A nanobody against a glutaredoxin domain-containing protein from Alcanivorax

The site on this Alcanivorax glutaredoxin domain-containing protein mixes aromatic and aliphatic side chains with charged and polar ones, spread over helices, strands and loops. A binder must cover the hydrophobic surface without leaving the neighbouring polar groups buried and unpaired. All structures and binding effects described here are computed, not measured.

Target sequence: MKRLVTKWKRWFQGSDSPALGRSPAQQRTLDQAGENLTLFFFPSCPFCRKVLREIEHMQLTIECRNIRQDVGARDALKAGGGRTTVPCLLISEGEQVQWLYESSDIVRFLRAWSASVLSG

Starting nanobody: QVQLVESGGGLVQAGGSLRLSCAASRRILGLLGMAWFRQAPGKEREFVAKISWFAAFTTYGDSVKGRFTISRDNAEYLVYLQMDSLKPEDTAVYYCAAEAFIPRINPGELYYYWGQGTQVTVSS

Backbone model:
Amino acid sequence: MKRLVTKWKRWFQGSDSPALGRSPAQQRTLDQAGENLTLFFFPSCPFCRKVLREIEHMQLTIECRNIRQDVGARDALKAGGGRTTVPCLLISEGEQVQWLYESSDIVRFLRAWSASVLSG
Amino acid sequence: QVQLVESGGGLVQAGGSLRLSCAASRRILGLLGMAWFRQAPGKEREFVAKISWFAAFTTYGDSVKGRFTISRDNAEYLVYLQMDSLKPEDTAVYYCAAEAFIPRINPGELYYYWGQGTQVTVSS
């Protein structure tokens, strides 16, 4: 398991140290893939700030919906995710959607997701 | 319980073509990418092709580049491997694999699903 997990991770995501600077093509790819992601948040939430800082550090372009300013966002979160807790990341691909809660899980997902997107 | 099921393997003459399919039995939560690997008797499992799920980037092993094409169905958890200009050295069991982010699975929150494999035999 441990060695196999590391081996397969290398093939799917690479084994690189964090790269300084992306090519413009890589950044465009991340920006385009980021259209599949929506973060539900409110500004004073410390756990949301943790995710927002990671998004900024990774230079991601992700739609962020403030559930305390946007009733439509709050309603969508409750109807789709089943809870109004934040942060929550909506992950969509075509007709399929996934709702990911918990700031630590979201941060780890964004790291794995970005590595996967750029490993082409 | 996600299961990956390969199909489309078989016997083919050198120079011929085959198309493999891989279907997930249910939705793959957190799917990041899908790939094909192959294993000939007595050899280690070899990377063949990969497709990243959100960007649809494709990557190929050197021995199959230009002959094999990985693709996916956007509406389904389905991937295909089109294999053209087949050679006897392509003879192997071909495995479908998927990488998914699943919280709380140690050590890295990543989980790998594997299919049972489908035999491809290329005769000269």

Residues are numbered sequentially along each chain, not by an antibody scheme. Mutations are always in the nanobody, and each variant is compared with the template, the best design up to that point.

The first variant is L29R/P103L. In the starting nanobody, Leu29 of CDR1 rests on target Gln98, and Pro103 of CDR3 on target Leu100 and Asp105. The variant ranks lower and is set aside. It yields no reliable pose, so new contacts cannot be read, though losing the rigid proline may loosen CDR3.

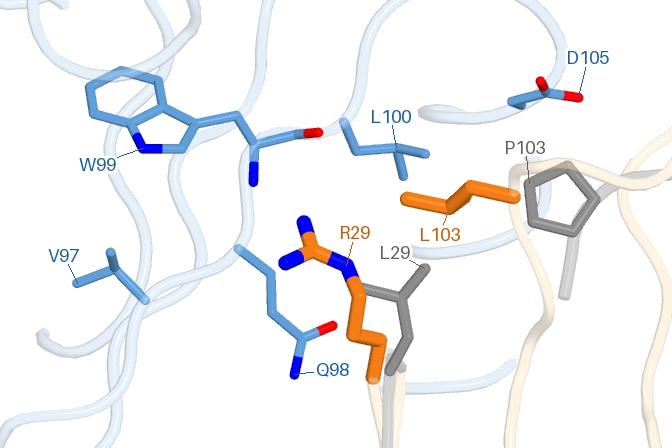
L29R/P103L laid onto the template's pose near target Gln98, Leu100 and Asp105, with old side chains gray, new ones orange and target residues blue. Each close-up shows one of several predicted models, with close polar atoms joined by dashes; the description keeps to bonds found in a majority of the models.

R104S/I105G alters CDR3, where Arg104 forms a salt bridge with target Asp105 and Ile105 has no steady contact. Predicted affinity is higher, and this becomes the template. The salt bridge is gone, but the backbones of nanobody Ser104, Gly105 and Gly108 all hydrogen-bond to Asp105. Smaller residues probably let the loop wrap around the carboxylate.

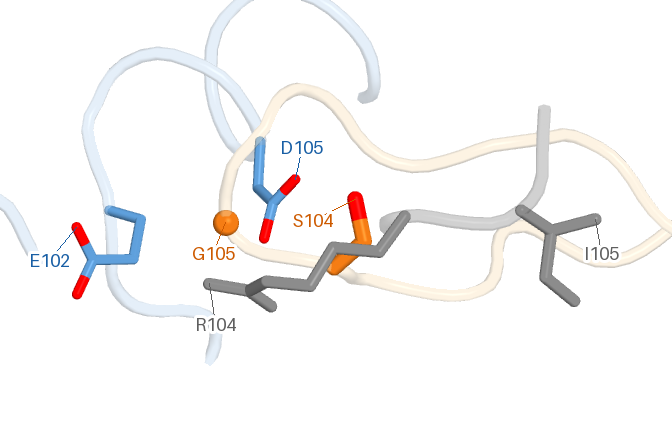
R104S/I105G with target Glu102 and Asp105.

L31I/L110P pairs CDR1 Leu31, which has no lasting contact, with CDR3 Leu110, which lies against target Lys9 and Gln13. The pair is expected to hurt badly and is dropped. No dependable pose emerges. Proline removes a backbone NH and may distort the loop, but Ile31 could also be responsible.

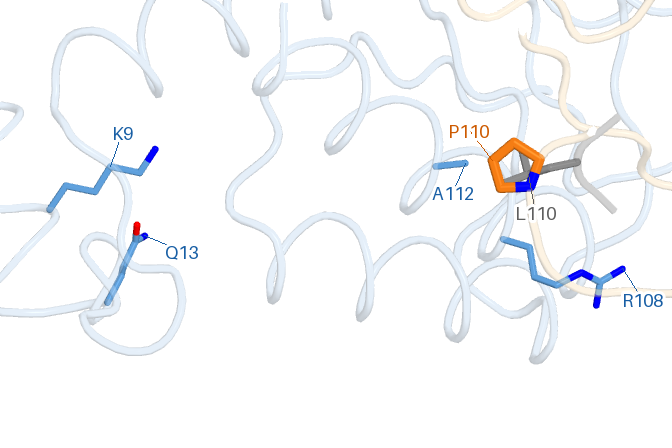
L110P with target Lys9, Gln13, Arg108 and Ala112.

S52T/L110S replaces the same leucine along with CDR2 Ser52, which only grazes target Ser116 and Val117. This variant ranks far lower, and the template stands. The binding mode is again uncertain. Serine may offer too little hydrophobic surface at 110, or branched threonine may fit poorly at 52.

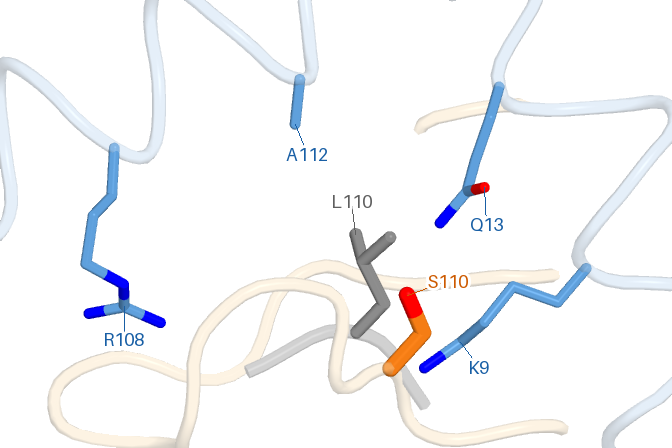
L110S with target Lys9, Gln13, Arg108 and Ala112.

In L32Y/S104K, the outgoing CDR1 leucine sits against target Phe109, Ala112 and Trp113, with a backbone hydrogen bond to Ser116, while the serine's backbone bonds to target Asp105. Predicted affinity is much lower, so neither mutation is kept. Without a trustworthy pose, one can only suspect that tyrosine is too large for the leucine's place on the helix.

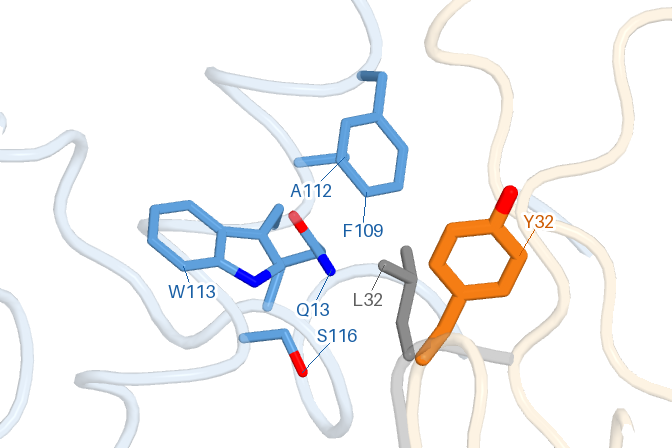
L32Y laid onto the template's pose, with target Phe109, Ala112, Trp113 and Ser116.

F54Y/Y111I adds a hydroxyl to CDR2 Phe54, which contacts target Asn36, Ile91 and Trp113, and replaces CDR3 Tyr111, which has no stable target contact. The variant is far inferior by the score and is discarded. Its pose is unresolved, leaving the cause open. A residue that does not touch the target, such as Tyr111, may still support its own loop.

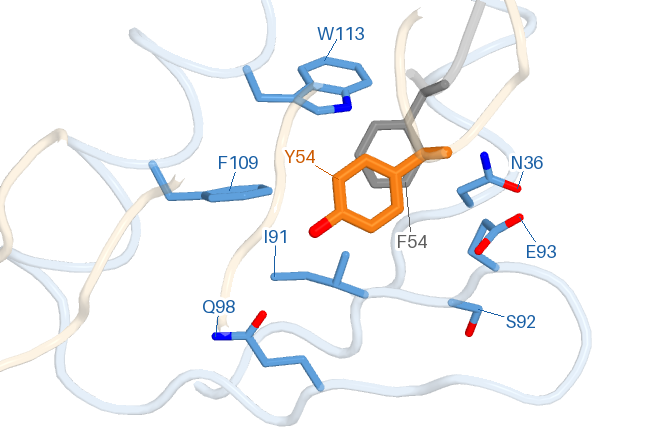
F54Y with target Asn36, Ile91, Glu93 and Trp113.

A35V/E99G changes two residues that meet target Phe12: Ala35 of CDR1 and Glu99 of CDR3, which also contacts and hydrogen-bonds to target Gln13. The combination is expected to reduce affinity sharply and is not retained. No convincing pose results. Valine might crowd Phe12, while glycine gives up the side chain that reaches Gln13.

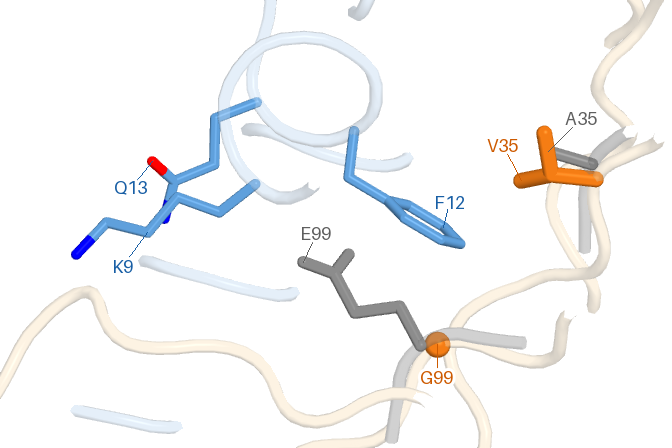
A35V/E99G with target Lys9, Phe12 and Gln13.

L29G/G30I moves bulk one place along CDR1. In this template, Leu29 only brushes target Gln98, and Gly30 bonds to it through the backbone. The variant ranks far higher and becomes the template. Ile30 now packs against target Ile91, Gln98 and Phe109, and framework Tyr77 gains a hydrogen bond to Gln98, although nanobody Arg27 loses its bonds to target Gln96 and Val97. Isoleucine seems to fill a hydrophobic patch between strand and helix, perhaps helped by the flexibility of Gly29.

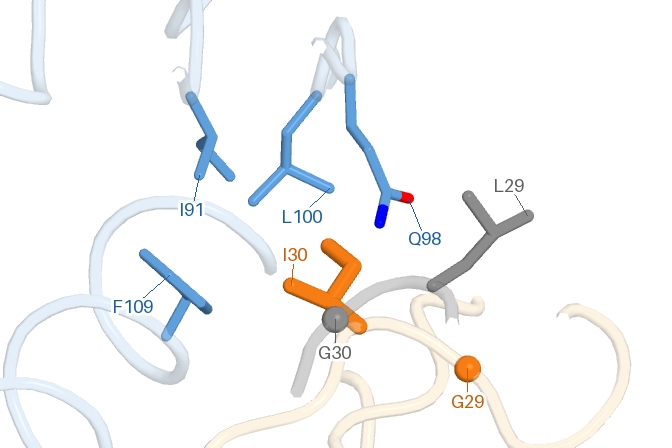
L29G/G30I with target Ile91, Gln98, Leu100 and Phe109.

R26G/I30L swaps that isoleucine for its isomer and removes CDR1 Arg26, which leans on target Gln96. Predicted affinity is lower, and the template is unchanged. Leu30 keeps the isoleucine's partners and also reaches target Leu100, but Gly26 makes no steady contact and nanobody Tyr77 loses its bond to Gln98. The missing arginine is a plausible cause, though leucine's different shape may matter too.

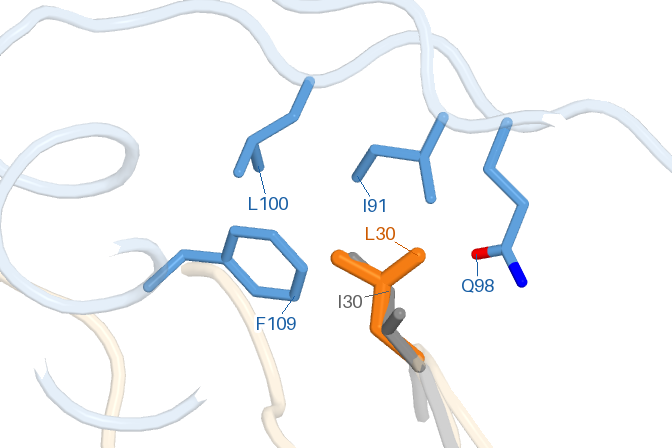
I30L with target Ile91, Gln98, Leu100 and Phe109.

The single mutation G105E replaces the CDR3 glycine whose backbone now bonds to target Ser104 and Asp105. It is expected to hurt and is rejected. Glu105 holds no steady contact, and nearby Pro103 and Pro107 of the nanobody lose packing. A carboxylate is probably unwelcome near target Asp105 and Glu102, and the loop may need glycine's freedom to turn.

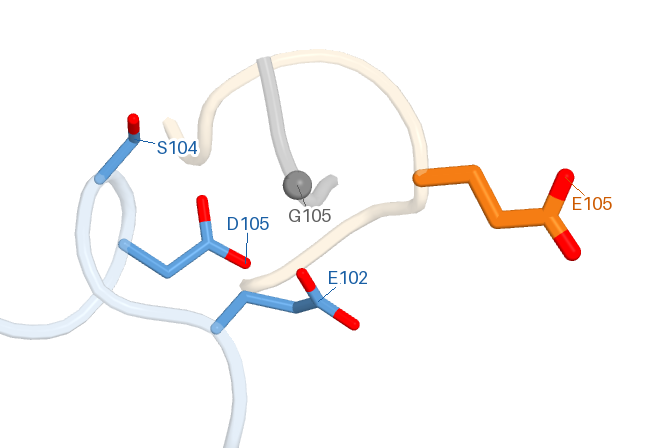
G105E with target Glu102, Ser104 and Asp105.

F57L/L110V trims CDR2 Phe57, which touches target Gly120, and CDR3 Leu110, now resting on target Ala112. The ranking is essentially unchanged, and the template stays. Leu57 still meets Gly120, while Val110 only skims Ala112. Both positions appear to tolerate a somewhat smaller hydrophobic residue.

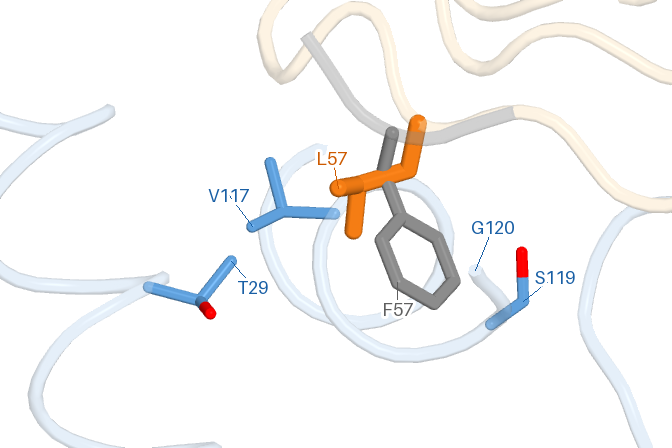
F57L with target Thr29, Val117, Ser119 and Gly120.

F54T/G105Y removes the ring that contacts target Ile91, Glu93 and Trp113, and puts a ring on the glycine that bonds to target Ser104 and Asp105. Predicted affinity falls steeply, and the variant is abandoned. Thr54 hydrogen-bonds to target Asn36 and Trp113 but no longer covers Ile91 or Glu93. Tyr105 touches target Glu102 and retains the backbone bond to Asp105. The new polar contacts may not repay the lost packing, and tyrosine may strain CDR3.

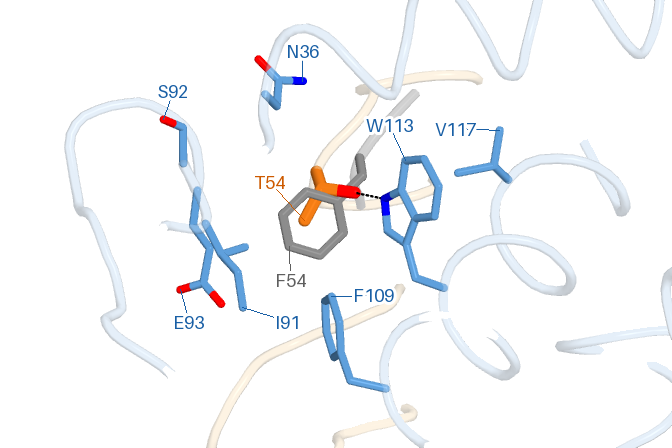
F54T with target Asn36, Ile91, Glu93 and Trp113.

S52N lengthens a CDR2 serine that scarcely reaches target Ser116. The mutation is expected to enhance affinity and enters the template. Asn52 hydrogen-bonds to both the backbone and the side chain of Ser116. Its amide apparently spans a gap that the short hydroxyl cannot, and since nothing else is mutated, the gain belongs to this substitution.

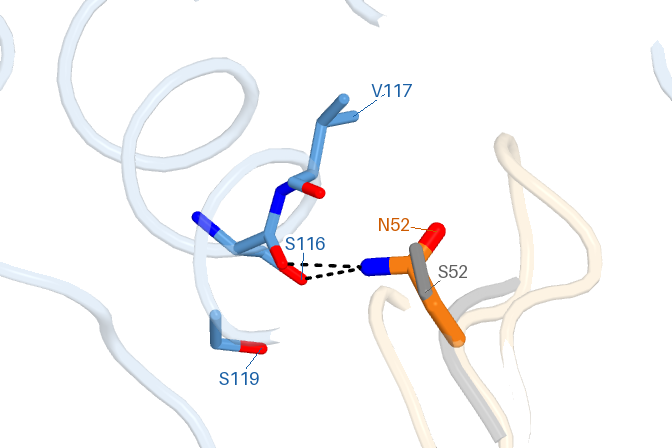
S52N with target Ser116, Val117 and Ser119.

F54Y/P107L revisits Phe54, here against target Asn36, Ile91, Glu93 and Trp113, together with CDR3 Pro107, which lies on target Ser104 and Arg108. The variant is superior by the score, and both mutations are carried forward. Tyr54 preserves the ring's contacts and adds a backbone hydrogen bond to Asn36, while Leu107 makes only glancing contact. Nanobody Arg26 also gains a salt bridge with target Glu93. Neither mutation can be credited alone, but the result suggests that the earlier F54Y/Y111I loss owed more to Ile111 or to that template than to tyrosine itself.

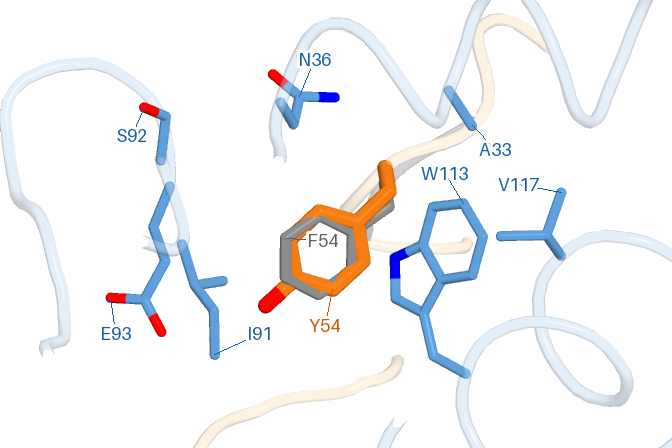
F54Y with target Ala33, Asn36, Ile91, Glu93 and Trp113.

Y54H/Y112Q replaces that tyrosine and CDR3 Tyr112, which covers target Lys9 and Phe12. It ranks lower, leaving the template in place. His54 contacts only target Glu93 and Trp113. Gln112 finds a backbone bond to target Arg3 and a contact with Val5, but leaves Lys9 and Phe12. Smaller, more polar side chains probably cover both hydrophobic surfaces less well.

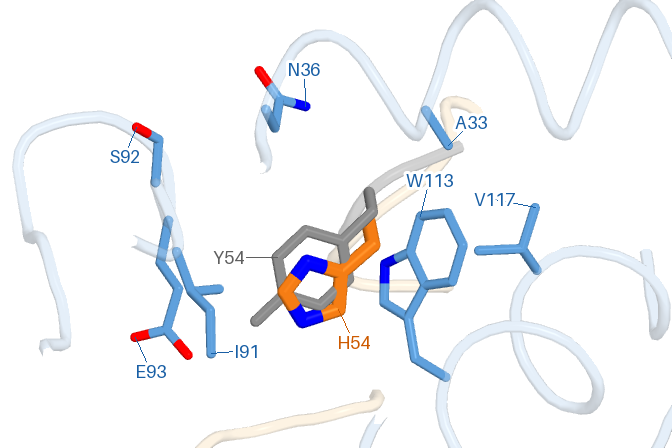
Y54H with target Asn36, Ile91, Glu93 and Trp113.

Y54M/Y112D changes the same two tyrosines, one centred on target Ile91 and Trp113, the other on Lys9 and Phe12. Predicted affinity is far lower, and neither change is adopted. Met54 keeps most of the ring's partners and adds target Phe109, whereas Asp112 has no steady contact. The salt bridge from nanobody Arg26 to target Glu93 disappears, as does the bond from Asn52 to the backbone of target Ser116. Exchanging an aromatic ring beside Phe12 for a charge is a likely cost, though methionine may contribute.

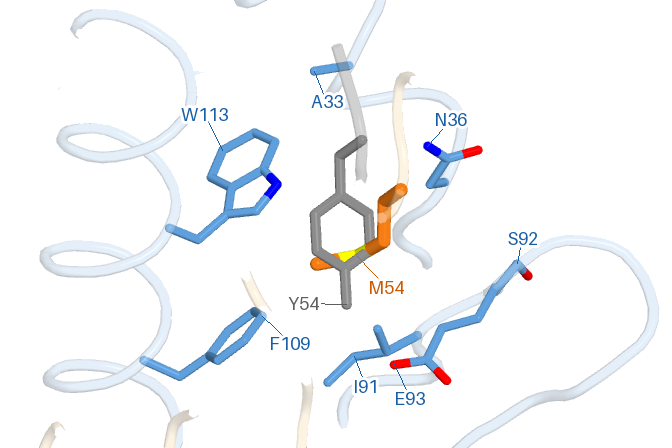
Y54M with target Asn36, Ile91, Phe109 and Trp113.

G29N/S104F enlarges Gly29, in faint contact with target Gln98, and Ser104, whose backbone bonds to target Asp105. The pair is expected to hurt considerably and is not kept. Both new residues make the same contacts as the old, so these do not explain the size of the drop. Nanobody Arg26 loses target Glu93 and Gln96, hinting at a shift in CDR1, and Phe104 adds hydrophobic bulk without finding a partner.

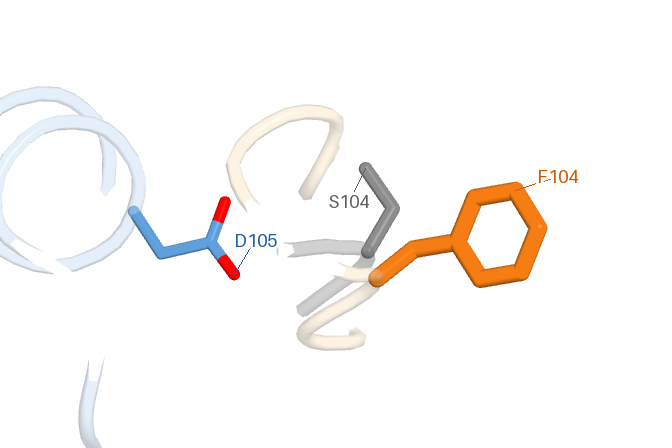
S104F with target Asp105.

The best design overall is L29G/G30I/S52N/F54Y/R104S/I105G/P107L. It ranks far higher than the starting nanobody, and its interface is predicted with confidence.

Final nanobody: QVQLVESGGGLVQAGGSLRLSCAASRRIGILLGMAWFRQAPGKEREFVAKINWYAAFTTYGDSVKGRFTISRDNAEYLVYLQMDSLKPEDTAVYYCAAEAFIPSGNLGELYYYWGQGTQVTVSS

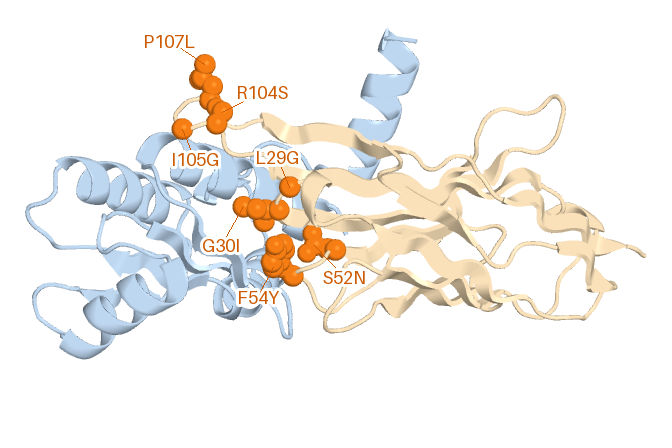
The final complex, with the target pale blue, the nanobody pale orange and side chains that differ from the start as orange spheres.

The predictions favor hydrophobic cover for the target's Ile91, Leu100, Phe109 and Trp113, supplied by nanobody Ile30, Leu32, Phe101, Pro103 and an aromatic residue at 54. On the target's N-terminal helix, Trp8, Trp11 and Phe12 are met by framework Phe37, Phe47 and Trp114, together with Ala35 and Tyr112. Nanobody positions 57 and 110 appear to accept smaller hydrophobic residues.

Among the target's polar groups, the models favor CDR3 backbone hydrogen bonds to Asp105, with small residues at nanobody positions 104 and 105, over the original salt bridge. They also favor Asn52 facing target Ser116, and the best design pairs Arg26 with target Glu93 and Glu99 with target Gln13. They disfavor glutamate at nanobody position 105. Less certainly, because these mutations come in pairs, they argue against bulk at 32, 35, 104 or 105, a side chain on Gly29, proline or serine at 110, and loss of the rings at 54, 111 and 112.